# Designing a minibinder against an Oxalobacteraceae response regulator

A histidine in a loop sits beside a helix bearing leucine, phenylalanine and tyrosine side chains on this target, a response regulator transcription factor from Oxalobacteraceae. A 65-residue minibinder meets that surface with its second and third helices.

The target sequence, possibly one domain of the protein: MKKIRVLITDDHELFRRALRYLLEADPAIDVIGEASSGQEACDMAKERLAQVVCVDWRMAKMDGIETIQRLITVMPQIKIIALSAGFEHGTEAKMLAAGADIYINKEDVSGKLLPAIHAFFPRRKLVDGVAPHSGVADI

The starting binder: MTEIERKLLEIFNEAREESKGDGLKAAIKFLLRARKWKEEGNVKDEEAFKRVYEEHVEEFMEEAQ

Every structure and effect on binding described here comes from computation, not experiment. Each step alters the template, the best design so far, and only a predicted improvement replaces it. Substitutions always refer to the binder.

## F12Y and Y53E

Where does the F12Y, Y53E variant stand relative to the starting template? Ahead in predicted binding, so both substitutions carry forward.

Binder position 12, in helix 1, makes no steady target contact with either side chain. In helix 3, E53 preserves the tyrosine's hydrogen bond to target H12 and its packing on L14. Binder E54 gains contacts with target L14 and R17, while V57 loses its packing on L14 and K29 and R33 lose their salt bridges to target E107. A carboxylate may suit the histidine, but neither substitution is tested alone.

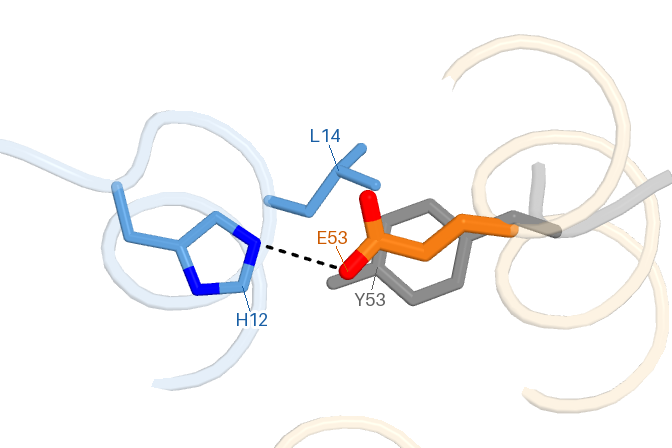
Y53E beside target H12 and L14, with the old side chain gray, the new one orange and target residues blue. These views use one predicted model apiece and draw its polar contacts as dashes; the discussion ignores those that don't recur across predictions.

## E54S

Would E54S be preferred over the template? No, predicted binding is about equal, and the template stays.

E54, in helix 3, lies against target L14 and forms a salt bridge with R17. Serine loses the bridge and only grazes L14, suggesting that these contacts add little.

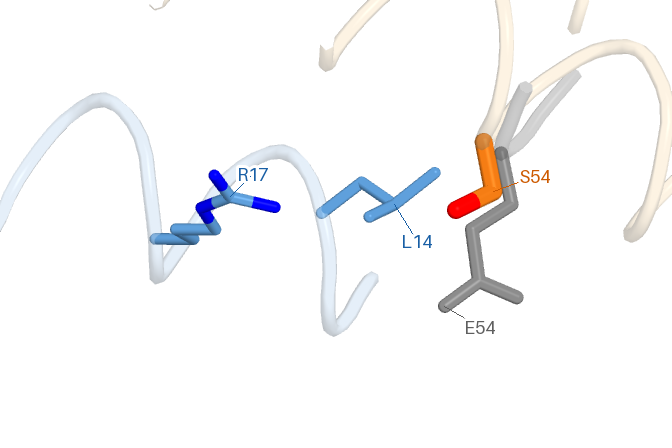
E54S with target L14 and R17.

## L24E and A64L

What happens if we go with L24E and A64L? Predicted binding gets much weaker.

Binder L24, in helix 2, rests on target A18, Y21 and L22. Glutamate loses A18 and brings a charge to this nonpolar patch. Near the binder's end, L64 keeps alanine's packing and backbone hydrogen bond with Y21. Binder V57 and M61 gain packing, but E54 loses its salt bridge. The charge at 24 is a plausible cause, though the pair leaves this unproven.

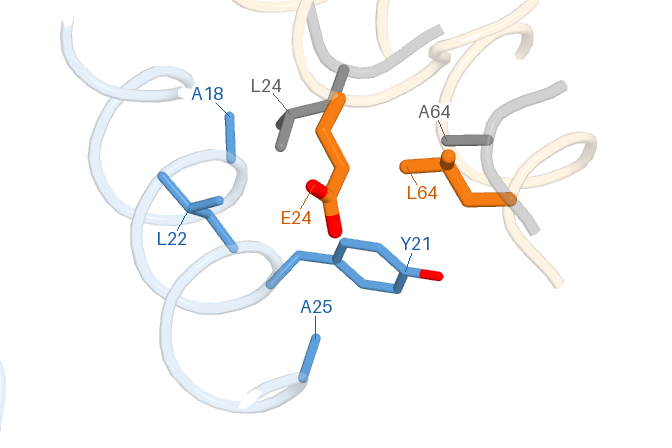
L24E and A64L with target A18, Y21, L22 and A25.

## L24F

What is the predicted consequence of L24F? Stronger engagement, making this the new template.

Phenylalanine keeps leucine's contacts with target A18, Y21 and L22 and extends to V109 and S110. Binder K29 also regains its salt bridge with target E107. The broad ring probably helps by covering both parts of this largely nonpolar surface.

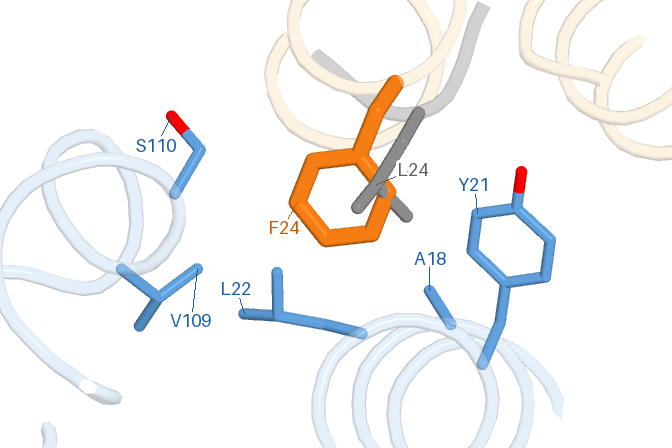
L24F with target A18, Y21, L22, V109 and S110.

## I28E and E39D

What happens when the binder carries I28E and E39D? Predicted binding deteriorates sharply.

In helix 2 of the template, I28 nestles against target F15 and V109, and E39 pairs with target R58. The variant has no reliably modelled position on the target, so its contacts cannot be read. Burying a carboxylate at 28 would be costly, but this step alone cannot separate the substitutions.

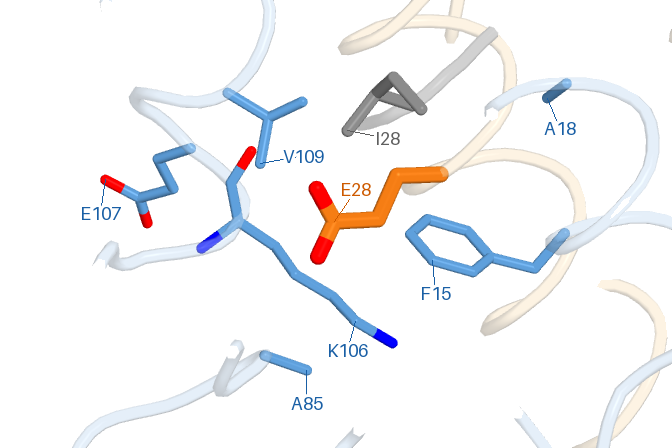
I28E with target F15, A18, A85, K106, E107 and V109.

## E39D

Which ranks higher for binding, E39D alone or the template? Neither; they look equivalent in the prediction, so E39 remains.

The shorter aspartate still forms the salt bridge with target R58. That tolerance points to I28E as the likely source of the previous loss.

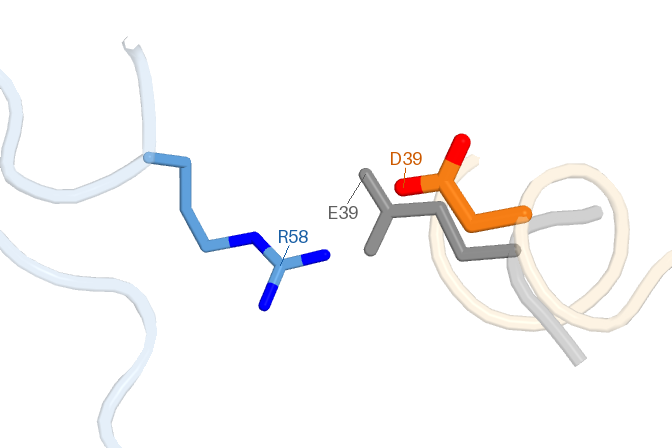
E39D with target R58.

## K36L and A64I

Where does the K36L, A64I variant stand against the template? Behind it in predicted binding.

Leucine at 36, in helix 2, touches target F87 as lysine does. Isoleucine at 64 keeps alanine's packing on target Y21 and adds a backbone hydrogen bond to it. These contacts neither explain the decline nor show which substitution causes it.

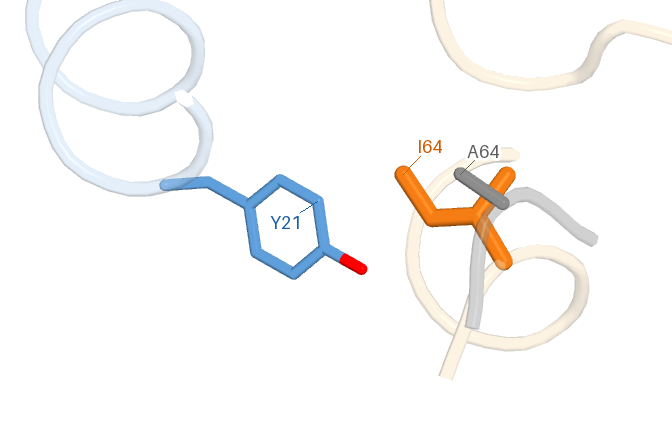
A64I with target Y21.

## L32M

Would L32M be preferred for engaging the target? No, the template is predicted to bind far better.

Binder L32, in helix 2, fits against target K106 and E107, whose side chains offer nonpolar stems beneath their charges. Methionine keeps K106 but trades E107 for A85, and binder F24 loses contact with target Y21. Leucine's branched shape apparently matters as well as its hydrophobicity.

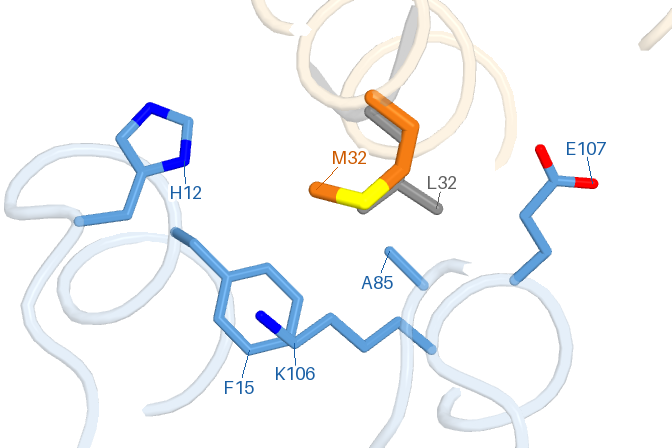
L32M with target H12, F15, A85, K106 and E107.

## E54K

What happens to binding with E54K? Very little in the prediction, and the template stands.

Lysine still lies against target L14 but cannot pair with R17, and binder K50 loses a salt bridge to target E13. With both serine and lysine tolerated, the negative charge at 54 looks dispensable.

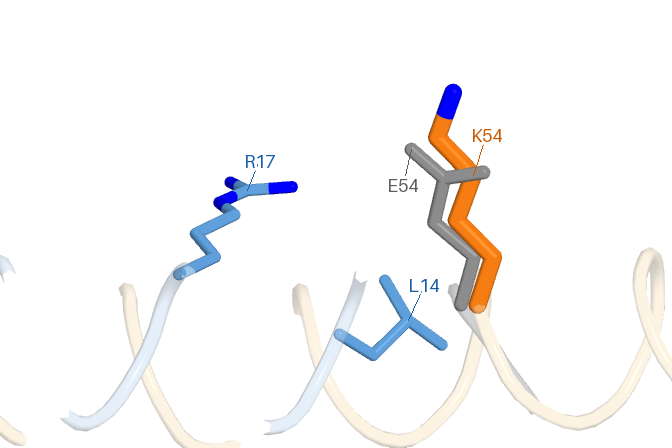
E54K with target L14 and R17.

## R35E and E54A

What should we expect from R35E with E54A? Probably weaker engagement.

Binder R35, in helix 2, forms a salt bridge with target D11, hydrogen-bonds to H12 and packs on H12 and the like-charged R58. Glutamate retains only the H12 contacts. A54 keeps target L14 but loses R17, and binder K29, L31 and K36 each lose a contact. Since position 54 tolerates other changes, an acid near target D11 is the likelier problem, though R35E is not tested alone.

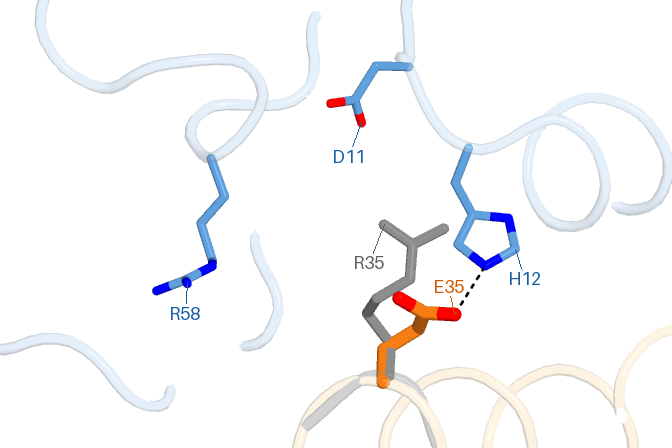
R35E with target D11, H12 and R58.

## K36R

What happens when the binder carries K36R? Binding probably stays level, so K36 is kept.

Arginine rests on target F87 just as lysine does. Both offer a long, positively tipped side chain that can lie along an aromatic ring.

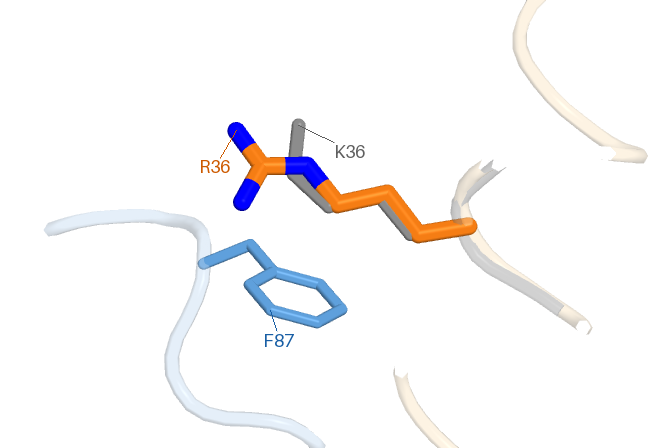
K36R with target F87.

## E53Q

Which binds more strongly, E53Q or the template? The template, by a wide predicted margin.

Glutamine keeps the packing on target L14 but loses the hydrogen bond to H12, and binder E54 loses its bridge to target R17. The two side chains are nearly the same size, so the histidine bond, which the original tyrosine also makes, appears important. A charged carboxylate is generally a stronger acceptor than an amide.

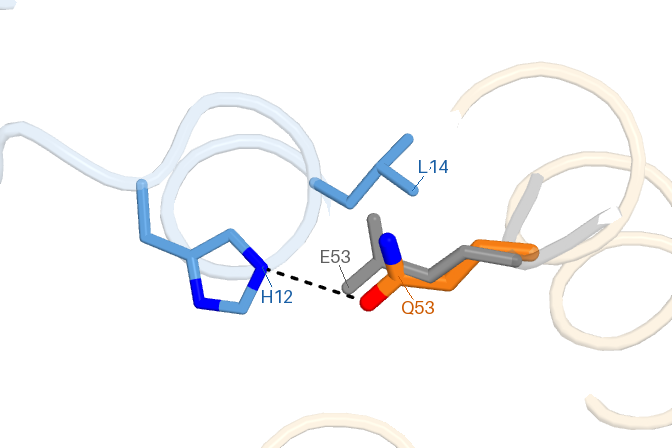
E53Q with target H12 and L14.

## F24I

Where does F24I stand relative to the template? Behind it in modelled binding.

Isoleucine holds target Y21 and L22 but gives up A18, V109 and S110. Binder K25 and M61 pick up S110 and A18 respectively, while K29, K36 and E39 lose contacts. A smaller hydrophobic side chain seems unable to span the patch as the ring does.

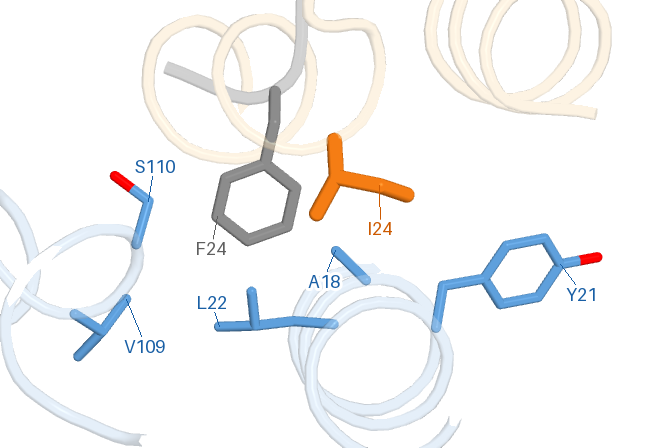
F24I with target A18, Y21, L22, V109 and S110.

## V57I

Would V57I be preferred over the template? No, the template is predicted to bind better.

Valine and isoleucine at this helix 3 position both only brush target L14. The extra carbon gains no contact, and the contacts do not explain the drop.

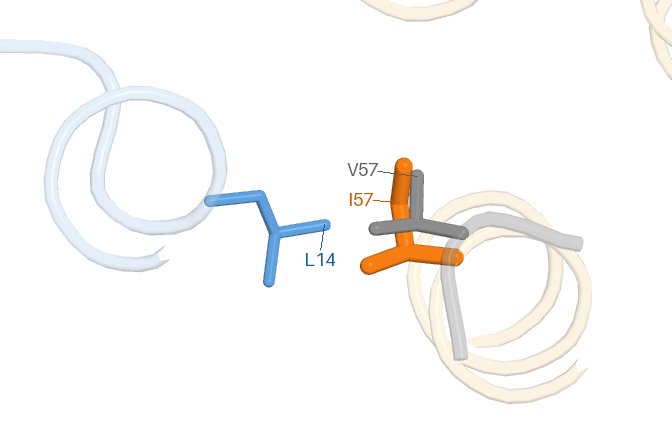
V57I with target L14.

## R33K and Q65F

What happens if we go with R33K and Q65F? Predicted binding gets weaker.

Binder R33, in helix 2, just reaches target E107, whereas lysine has no steady contact. At the binder's tip, F65 packs on target Y21 as glutamine does. Binder L31 and M61 gain contacts, but F24 loses Y21 and K36 loses target F87. The new ring may disturb packing around Y21, although either substitution could be responsible.

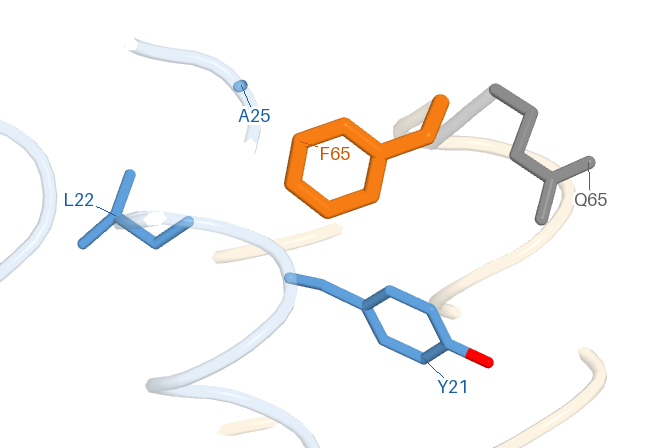
Q65F with target Y21, L22 and A25.

## F24P

What consequence is predicted for F24P? Much weaker engagement.

Like isoleucine, proline keeps only target Y21 and L22. Binder K25 reaches target S110, but the salt bridges from K29, E39 and K50 disappear. Proline covers little surface and constrains the backbone of helix 2, which may explain the larger penalty.

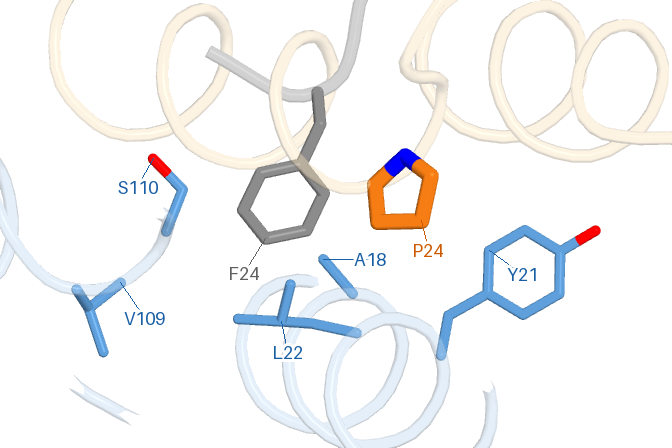
F24P with target A18, Y21, L22, V109 and S110.

## V57F

What happens when the binder carries V57F? Binding probably improves, and the variant becomes the template.

Where valine only skims target L14, phenylalanine packs on L14, R17 and A18. Binder L31 also gains target F15, though K50 loses its bridge to target E13. The ring seems to fill space along the target helix that neither valine nor isoleucine can reach.

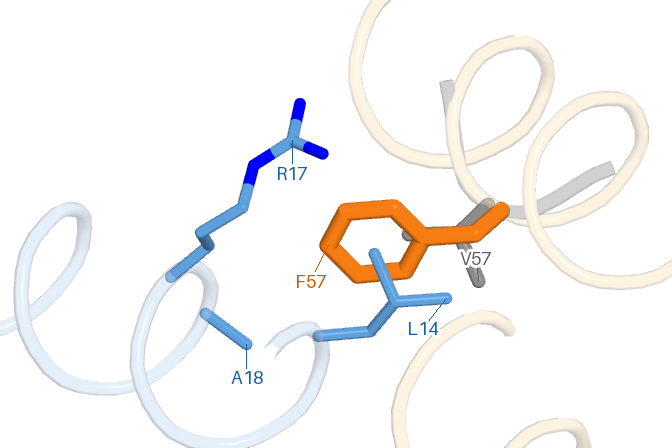
V57F with target L14, R17 and A18.

## L32A

Which ranks higher for binding, L32A or the template? The template is predicted to be far stronger.

Alanine gives up leucine's packing on target K106 and E107, making only glancing contact with A85 and E107. Binder I28 gains E107, apparently without compensating. Together with L32M, this suggests that position 32 needs both bulk and a particular shape.

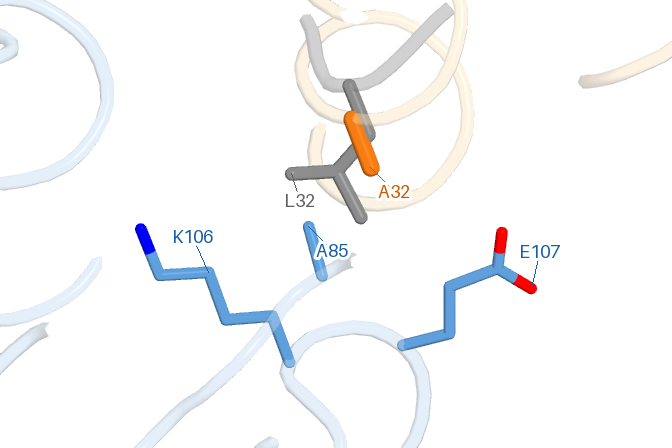
L32A with target A85, K106 and E107.

## R35T

Where does R35T stand against the template? About level in predicted binding, so R35 stays.

In this template, arginine hydrogen-bonds to and packs on target H12. Threonine only grazes H12 and R58, and binder L31 also loses H12. Arginine thus looks replaceable, which fits the idea that the earlier R35E variant suffers from its added negative charge.

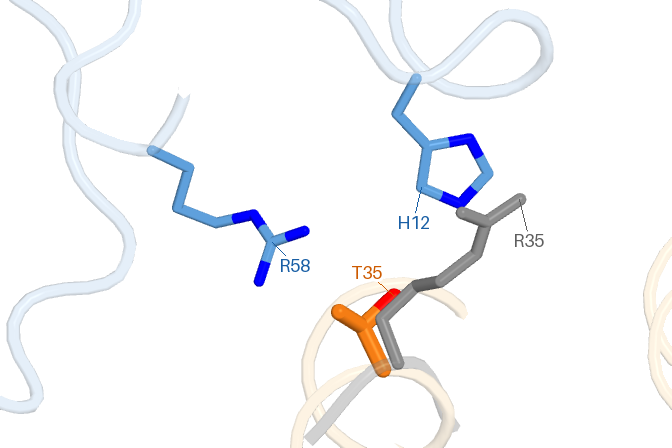
R35T with target H12 and R58.

## The resulting design

The best design carries F12Y, L24F, Y53E and V57F. Its interface is confidently modelled, and it is predicted to bind far better than the start.

Its sequence: MTEIERKLLEIYNEAREESKGDGFKAAIKFLLRARKWKEEGNVKDEEAFKRVEEEHFEEFMEEAQ

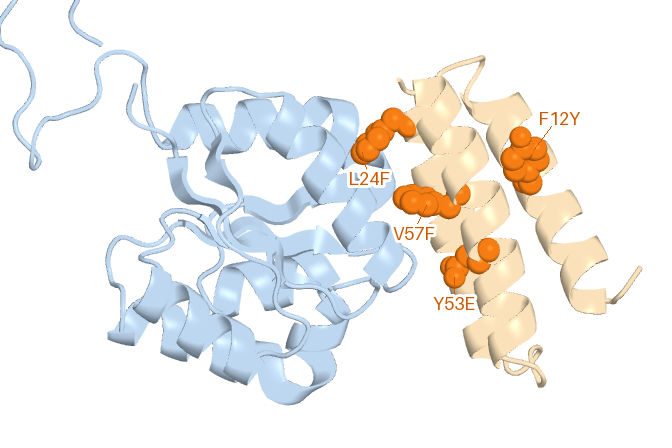
The final complex, with the target pale blue, the binder pale orange and the side chains that differ from the start as orange spheres.

## What this target wants

The predictions favor phenylalanine at two binder positions: 24, spanning target A18, Y21, L22, V109 and S110, and 57, covering target L14, R17 and A18. Between them, they favor a nonpolar residue at 28 against target F15, along with leucine at 32 against target K106 and E107. Position 53 needs a hydrogen-bond partner for target H12, with glutamate strongly preferred to glutamine.

The charged contacts look more forgiving. Binder position 54 accepts serine or lysine, 39 either acid, 36 lysine or arginine, and 35 threonine, all without predicted gain.

The predictions argue against isoleucine or proline at 24, methionine or alanine at 32, and isoleucine at 57. Less certainly, because the evidence comes from paired substitutions, they discourage acids at 24, 28 and 35 and bulkier hydrophobic residues at 64 and 65.